# Reshaping an antibody against a cyanovirin-N domain

The target was a cyanovirin-N domain-containing protein from Herpotrichiellaceae.

Target sequence: MVRLRLTNNQTGHGVNAEIPLVNHQQPISQFYASSFDSSGKFMINAAELTADFQGVEVVVNAGGQSVTLTTNQNSKQFNGLVDAAHGSILARKA

Starting antibody Fv, numbered sequentially along each chain: VH: EVQLQQSGAELVRPGASVKLSCTTSGFTITDFVAHWVKQRPEQGLEWIGRLDAYDGDIKYDPKFQGKATITVDTSSNTAYLHLSSLTSEDTAVYYCDGVNWKTITFYWGPGTSVTVSS VL: DIVMTQSPSSLTVTTGEKVTMTCKSSQSYLNSGFQKNFITWYQQKPGQSPKLLIYWTSTRASGVPDRFTGSGSGTDFTLSISGVQAEDLAVYYCQNAYGERLTFGAGTKLELK

Computed backbone of the complex, before any changes:
């Protein structure tokens, strides 16, 4: 498991979730659905590995964008706010 | 009708403590990121800290660590700011402000006046 | 510590003029891996609570008139008011809206002739 935080800096709301290291894409809605807004969107601009990320690679796909997080680059931004409600996460040992 | 409500004015002595409240009306506080802001008479705004009531995450400005404690009671939709060991420097209006992250709606409370006098 | 420096400290203008005020951060977030600026602007009219004007450097809050424009990058940020109106009499504050410390500037007081 790796802990991944997805954040909307416009609101200040962020959510941590534990993501299995299963080396296949997993839907964001599986881990973050409780943080979707009232229109069913999950607007985020940032992703961060917050625990258990030694030797881990995480790719977050959202809004037609992709960010890659590693042990040494454990915090990334998307270009603006993206709707992640239909996005995916790939988490693996690197 | 959707708004923040704050507790009434406080007149307190040096060395005492005070607990200020901020209640969400028209939505649950678990959908809210609450900030506390201090404004001394005729002065600017100082950020004290914030609470994301969804998971209880709290951050403080280092200048207020040891002075301020933020708590929440989700069953009453109320966030609290506890100020300890009051001095004249703590005389200010204390605002609760923030955002409902589900509706993307921003609110400022009316402020609570705290006066510390001997 | 992040310091937010606003200038000028006060302005006196007539209605209809364009007003520009600045906010300078002691730190640049563009060089720390972020691609967007994180500045929030507030308006505080006499005797009132602050009101959100601009967040994410340039996004107007709901109900904020088009005459208010936020811009900037790096360490230098600007709030502009095109065609100042009498109801714009206020103090304007910027705030760093990124990270774990959300520092306010000292404010710019807008006065009308």
């Amino acid at each position: 498991m790796v802990r991944l935080r997805l954040t909307n800096n416009q609101t200040g709301h962020g959510v941590n979730a534990e993501i299995p290291l299963v080396n296949h894409q997993q839907p964001i809605s599986q881990f973050y659905a409780s943080s979707f807004d009232s229109s069913g969107k999950f607007m985020i601009n940032a992703a961060e590995l917050t625990a258990d990320f030694q030797g881990v690679e995480v790719v977050v796909n959202a809004g037609g964008q992709s960010v890659t997080l590693t042990t040494n680059q454990n915090s990334k931004q998307f270009n603006g706010l993206v709707d992640a409600a239909h996005g995916s996460i790939l988490a693996r040992k690197a | 009708e959707v708004q923040l409500q704050q507790s009434g004015a406080e007149l307190v002595r040096p060395g005492a403590s005070v607990k200020l409240s901020c209640t969400t009306s028209g939505f649950t506080i678990t959908d809210f990121v609450a900030h506390w802001v201090k404004q001394r008479p005729e002065q600017g705004l100082e950020w004290i800290g914030r609470l994301d009531a969804y998971d209880g995450d709290i951050k403080y400005d280092p200048k207020f660590q040891g002075k301020a404690t933020i708590t929440v009671d989700t069953s009453s939709n109320t966030a609290y700011l506890h100020l300890s060991s009051l001095t004249s420097e703590d005389t200010a209006v204390y605002y609760c402000d923030g955002v409902n992250w589900k509706t993307i709606t921003f609110y400022w409370g009316p402020g609570t006046s705290v006066t510390v006098s001997s | 510590d992040i310091v937010m420096t606003q200038s000028p400290s006060s302005l006196t203008v007539t209605t209809g003029e364009k007003v520009t005020m600045t906010c300078k951060s002691s730190q640049s977030y563009l060089n720390s891996g972020f691609q967007k600026n994180f500045i929030t602007w507030y308006q505080q009219k006499p005797g009132q609570s602050p009101k959100l004007l601009i967040y994410w450097t340039s996004t107007r809050a709901s109900g904020v008139p088009d005459r208010f424009t936020g811009s900037g990058s790096g360490t230098d940020f600007t709030l502009s008011i095109s065609g100042v109106q009498a109801e714009d009499l206020a103090v304007y504050y910027c705030q760093n809206a990124y990270g774990e410390r959300l520092t306010f500037g000292a404010g710019t007081k807008l006065e009308l002739k």

All structures and outcomes here were computed, and none was measured in an experiment.

## Trial 1

Three replacements came together: D to N at heavy-chain position 55, K to R at light-chain position 36, and F to W at light-chain position 38. The set was predicted to weaken binding.

Heavy-chain D55, in CDR-H2, had grazed target R5 and G14. In CDR-L1, K36 had brushed target Q77, while F38 had no lasting contact. The variant could not be placed on the target with confidence, so its contacts were unknown. Removing a negative charge near an arginine may have hurt, as may the bulkier tryptophan. The starting design remained the running best.

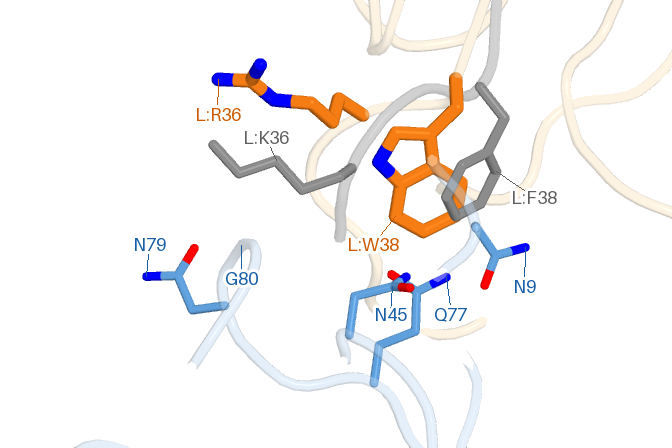
Light-chain F to W at position 38 and K to R at position 36, overlaid on the earlier pose, with old side chains in gray, new ones in orange, and target N9, N45, Q77, N79 and G80 in blue. The close-ups each come from a single predicted structure, whose polar contacts are dashed; the description keeps to bonds found in a majority of the models.

## Trial 2

The replacement was D to Q at heavy-chain position 57. One would expect this variant to bind about as tightly as the running best.

This CDR-H2 residue only skimmed target R5, both before and after. The aspartate's charge apparently contributed little here, and a longer, neutral polar side chain added nothing. It was not kept.

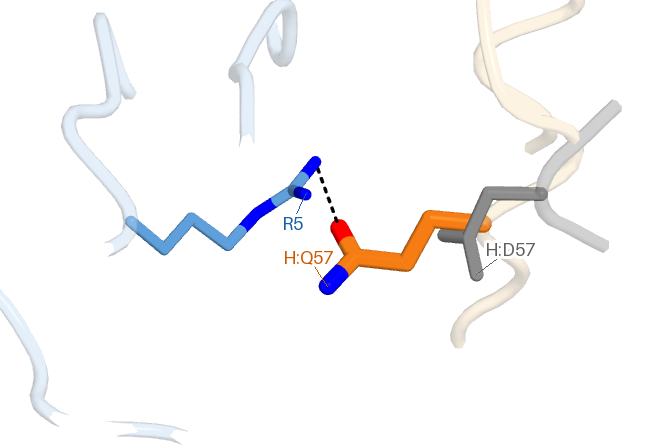
Heavy-chain D to Q at position 57, beside target R5.

## Trial 3

Next came Y to G at light-chain position 98, in CDR-L3. In silico, affinity was on par with the running best.

The tyrosine had made only glancing contact with target N9, whereas the glycine formed a backbone hydrogen bond to target N45. Either the ring mattered little or the new bond offset its removal. The running best stood.

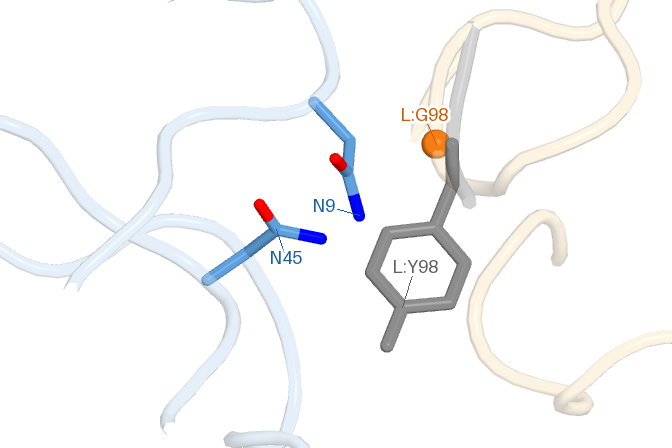
Light-chain Y to G at position 98 near target N9 and N45, with the old binder overlaid on the new pose.

## Trial 4

This trial combined D to L at heavy-chain position 57, K to D at heavy-chain position 102, and Y to H at light-chain position 98. The predicted outcome for binding was a loss.

Heavy-chain D57 and light-chain Y98 had been marginal contacts, with target R5 and N9 respectively. Heavy-chain K102, in CDR-H3, had hydrogen-bonded to target S38 through the backbone. Reversing its charge could have disturbed that loop, but no reliable pose emerged to test the idea. All three were dropped.

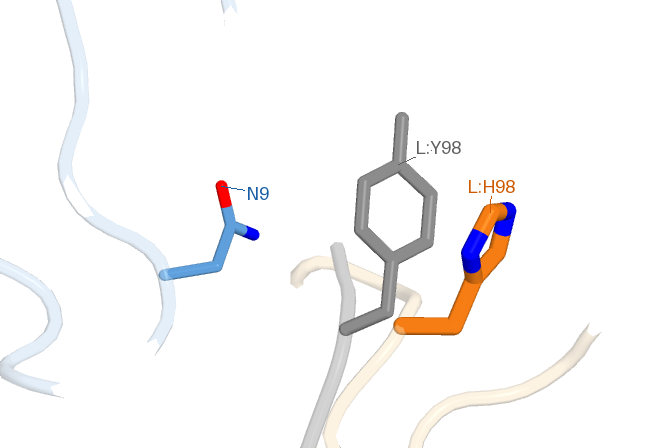
Light-chain Y to H at position 98 near target N9, overlaid on the earlier pose.

## Trial 5

The replacements were D to F at heavy-chain position 57, Q to E at light-chain position 35, and A to N at light-chain position 97. Predicted affinity improved greatly over the running best.

Where the aspartate had skimmed target R5, heavy-chain F57 packed against both R5 and T50. An aromatic ring suits such a strand surface, since it can lie against an arginine's flat guanidinium group and a threonine's methyl. The light-chain changes showed less: E35, in CDR-L1, lost a faint contact with target N79, and N97, in CDR-L3, stayed at the edge of target N9.

The antibody also shifted. Heavy-chain D52 gained a salt bridge with target R5, heavy-chain K59 gained one with target E48, and light-chain F34 packed on target G80. In exchange, heavy-chain W101 and K102 let go of target S35 and S38. F57 was the most plausible driver, though it was not tested alone. All three replacements entered the new running best.

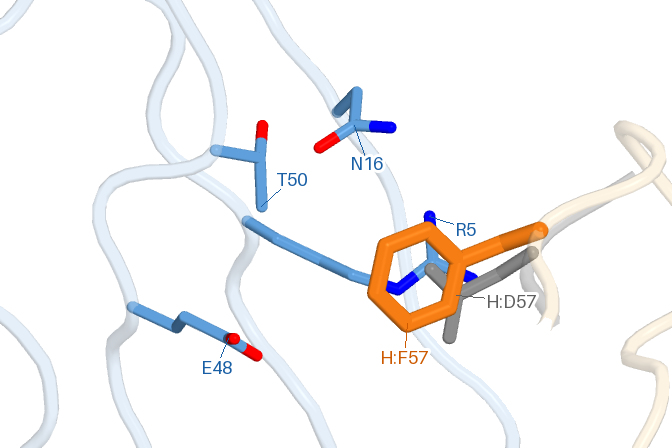
Heavy-chain D to F at position 57 among target R5, N16, E48 and T50, with the old binder overlaid on the new pose.

## Trial 6

Here I to D at heavy-chain position 104 joined F to Y at light-chain position 34 and L to R at light-chain position 102. Together they were predicted to weaken binding severely.

Heavy-chain I104, in CDR-H3, had lightly touched target T11, and the aspartate did not. In CDR-L1, F34 had packed on target Q77 and G80, but the tyrosine kept only Q77. Light-chain position 102, in CDR-L3, had no stable target contact with either residue.

The antibody slid back toward its original contacts with target S34, S35 and S38, losing the D52–R5 and K59–E48 salt bridges. Putting charges in place of two hydrophobic residues may have unsettled the loops. None of the replacements was kept.

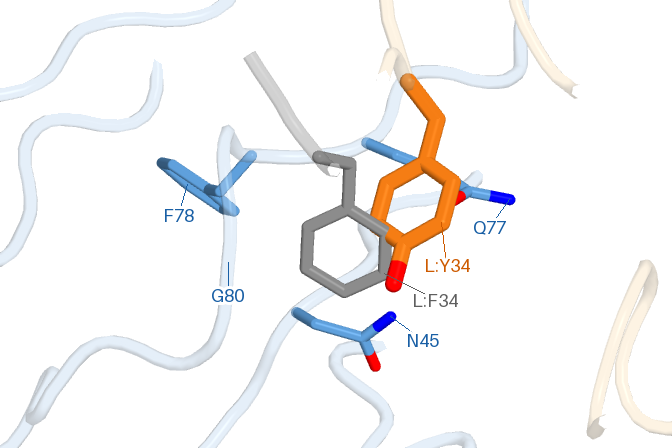
Light-chain F to Y at position 34 near target N45, Q77, F78 and G80, with the old binder overlaid on the new pose.

## Trial 7

This variant carried V to I at heavy-chain position 99, F to Y at light-chain position 38, and L to R at light-chain position 102. One would expect it to bind far more weakly than the running best.

Heavy-chain I99, in CDR-H3, packed on target T11 as the valine had. Light-chain F38 had by now been resting on target N9, Q10 and N45. The tyrosine kept Q10 but otherwise met G80 and L81, hydrogen-bonding to the L81 backbone. As the pose moved, heavy-chain F57 left target T50, heavy-chain W101 left T11, and light-chain F34 left G80.

Light-chain R102 again made no steady contact, so any harm it did was probably indirect. The running best was unchanged.

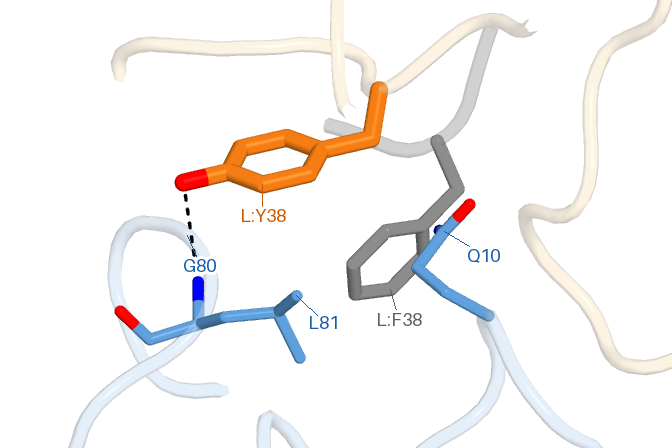
Light-chain F to Y at position 38 near target Q10, G80 and L81, with the old binder overlaid on the new pose.

## Trial 8

The replacements were D to S at heavy-chain position 55, G to S at light-chain position 33, and F to Y at light-chain position 34. In silico, affinity declined relative to the running best.

In the running best, heavy-chain D55 formed a salt bridge with target R5. Serine, short and uncharged, merely grazed G14. In CDR-L1, S33 lost the glycine's slight contact with target N79, and Y34 again held Q77 without G80. The pose shifted, and heavy-chain D52 and F57 lost their hold on R5 too. That suggested the residues around this arginine depended on one another, although the light-chain changes could have contributed. The variant was set aside.

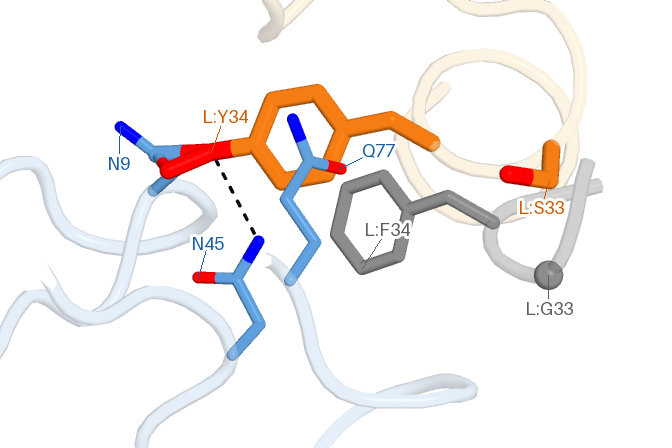
Light-chain F to Y at position 34 and G to S at position 33, with target N9, N45 and Q77 and the old binder overlaid on the new pose.

## Trial 9

This trial paired R to P at heavy-chain position 50 with G to S at light-chain position 33 and Y to D at light-chain position 98. The computed outcome for binding was a large loss.

Heavy-chain R50 had brushed target N9 and G12, and light-chain G33 had brushed N79. Neither successor kept a contact, while light-chain position 98 stayed on the fringe of target Q77. The antibody drifted toward its starting contacts, giving up the D52–R5 and K59–E48 salt bridges. Proline restricts the backbone and lacks an amide hydrogen, so it may have distorted the base of CDR-H2, the loop behind both bridges. Nothing was carried forward.

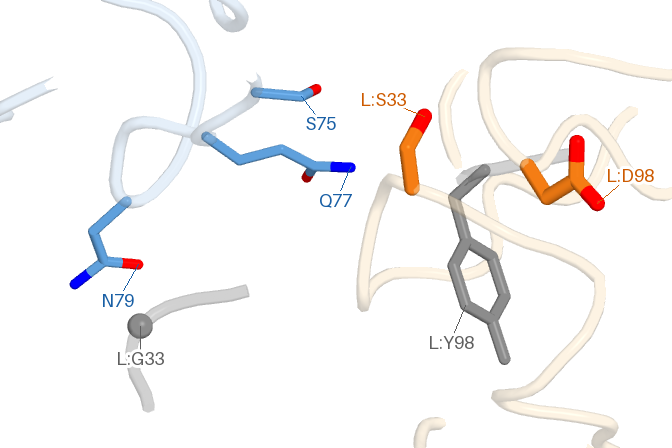
Light-chain Y to D at position 98 and G to S at position 33, near target S75, Q77 and N79.

## Trial 10

The set was V to I at heavy-chain position 99, F to Y at light-chain position 38, and Y to N at light-chain position 98. Modelled affinity improved over the running best.

Heavy-chain I99 still packed on target T11, and light-chain N98 still just reached target Q77. Light-chain Y38 kept its packing on target Q10 and hydrogen-bonded to N45, a sensible use of a hydroxyl among amide side chains. Nearby, light-chain N97 gained a hydrogen bond to the backbone of target N9.

Trial 7 had shared the first two replacements, so the contrast pointed to harm from light-chain R102, help from N98, or both. This trio joined the running best.

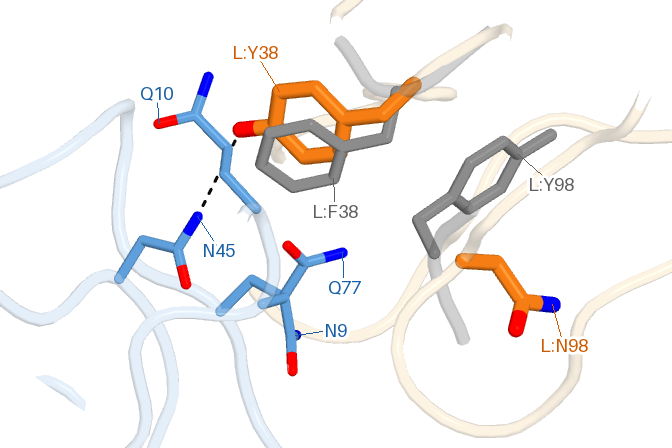
Light-chain F to Y at position 38 and Y to N at position 98, with target N9, Q10, N45 and Q77.

## Trial 11

Two reversions, F to D at heavy-chain position 57 and N to Y at light-chain position 98, accompanied F to Y at light-chain position 34. The combination was predicted to weaken binding sharply.

Heavy-chain D57 only skimmed target R5, where the ring had covered R5 and T50. Light-chain Y34 lost the phenylalanine's packing on target N79, and Y98 grazed N9 instead of Q77. The pose slipped back, and the D52–R5 and K59–E48 salt bridges broke. This fitted an anchoring role for F57, but light-chain Y34 had also appeared in two earlier losses. The running best stayed.

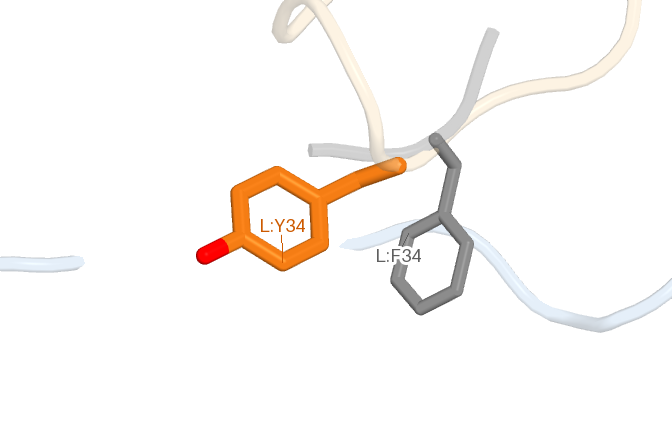
Light-chain F to Y at position 34, with the old binder overlaid on the new pose and no target residue close enough to draw.

## Trial 12

The lone replacement was S to R at light-chain position 32, in CDR-L1. One would expect this variant to bind more tightly than the running best.

The serine had made no sustained contact. The arginine packed on target S75 and formed a backbone-to-backbone hydrogen bond with Q77, while the backbone of light-chain F34 also bonded to Q77. No salt bridge appeared, so the benefit probably came from the long side chain settling the loop against this target strand. The variant became the running best.

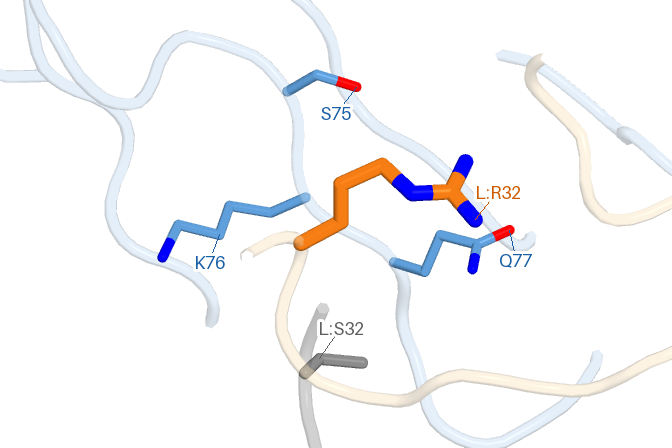
Light-chain S to R at position 32 beside target S75, K76 and Q77, with the old binder overlaid on the new pose.

## Trial 13

Next was N to Q at light-chain position 98. In silico, affinity fell below that of the running best.

One methylene longer, the glutamine packed on and hydrogen-bonded to target Q77, which the asparagine had scarcely reached. Heavy-chain R50 also gained a bond to target N9, and light-chain K36 packed on G80. However, light-chain R32 and F34 lost their backbone bonds to Q77, and R32 came off S75. The glutamine seemed to compete with CDR-L1 for the same target residue, displacing more valuable contacts. N98 was retained.

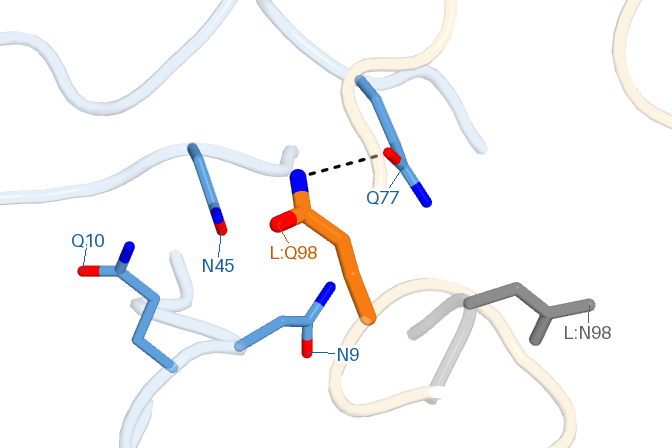
Light-chain N to Q at position 98, with target N9, Q10, N45 and Q77.

## Trial 14

This trial made one replacement, D to Y at heavy-chain position 55. The predicted outcome for binding was a heavy loss.

The tyrosine packed on target G14 and V15 and hydrogen-bonded to the N16 backbone, but it gave up the aspartate's salt bridge with R5. The pose shifted, undoing the D52–R5 and K59–E48 bridges and the packing of heavy-chain F57 on T50. Asparagine and serine here had also been part of weaker predicted binders, which suggested that the negative charge mattered. D55 stayed.

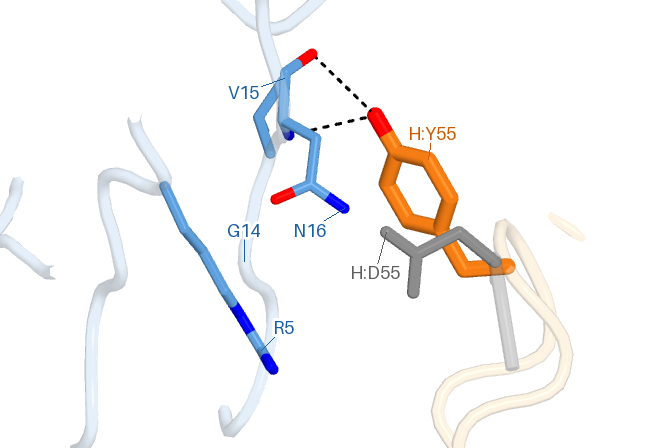
Heavy-chain D to Y at position 55, with target R5, G14, V15 and N16.

## Trial 15

The replacement was I to G at heavy-chain position 104. Computed affinity was greatly diminished versus the running best.

The isoleucine had only brushed target T11, and losing so slight a contact hardly explained the result. Effects reached the light chain: N98 gained a backbone bond to target Q77, but R32 left S75, F34 lost its bond to Q77, and Y38 left Q10. The isoleucine may have supported CDR-H3 and its fit against the light chain, a role that neither glycine nor the aspartate of trial 6 would fill. It was left in place.

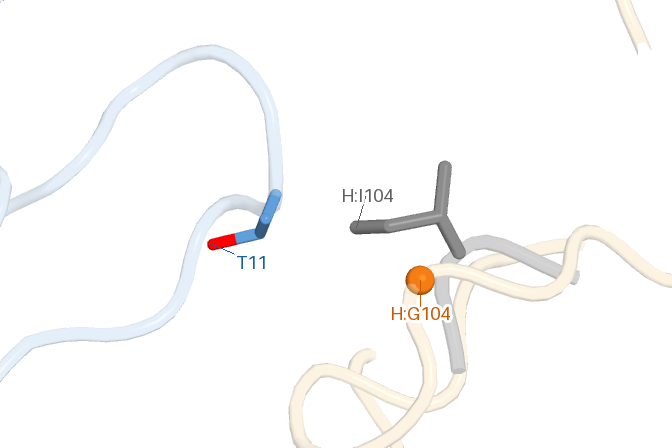
Heavy-chain I to G at position 104, near target T11.

## The resulting design

The overall best was the trial 12 variant, predicted to bind far better than the starting antibody, with a confidently modelled interface. It carried heavy-chain F57 and I99 and light-chain R32, E35, Y38, N97 and N98.

Final sequence: VH: EVQLQQSGAELVRPGASVKLSCTTSGFTITDFVAHWVKQRPEQGLEWIGRLDAYDGFIKYDPKFQGKATITVDTSSNTAYLHLSSLTSEDTAVYYCDGINWKTITFYWGPGTSVTVSS VL: DIVMTQSPSSLTVTTGEKVTMTCKSSQSYLNRGFEKNYITWYQQKPGQSPKLLIYWTSTRASGVPDRFTGSGSGTDFTLSISGVQAEDLAVYYCQNNNGERLTFGAGTKLELK

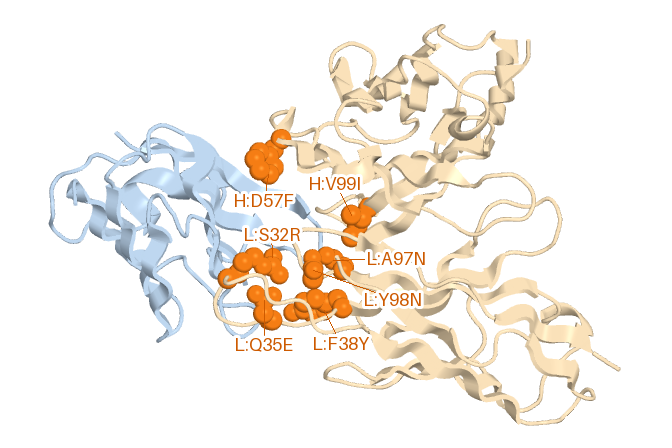
The final complex, with the target in pale blue, the antibody in pale orange, and side chains that differ from the start as orange spheres.

## What this target wants

The predictions favored a CDR-H2 built around target R5 and its neighboring strands. That meant acidic residues at heavy-chain positions 52 and 55 to pair with R5, an aromatic ring at 57 over R5 and T50, and a lysine at 59 facing E48. Along target T11 to H13, they favored hydrophobic packing from heavy-chain V33, Y54, I99 and W101.

On the light chain, the favored design put a long side chain, arginine, at position 32 against target S75, with CDR-L1 backbone bonds to Q77 and F34 resting on F78 and N79. Aromatic Y38 and W56 packed on target Q10, and the small amide of N97 sat by N9, where the residue bonded to the target backbone.

The clearest things to avoid were trading heavy-chain D55 for a bulky neutral residue, stripping the side chain from heavy-chain I104, and lengthening light-chain N98 toward target Q77. Heavy-chain P50 and light-chain S33, Y34 and R102 appeared only in predicted losses, though never alone. Above all, the predictions favored preserving the pose that held R5 and E48, because new local contacts did not make up for losing it.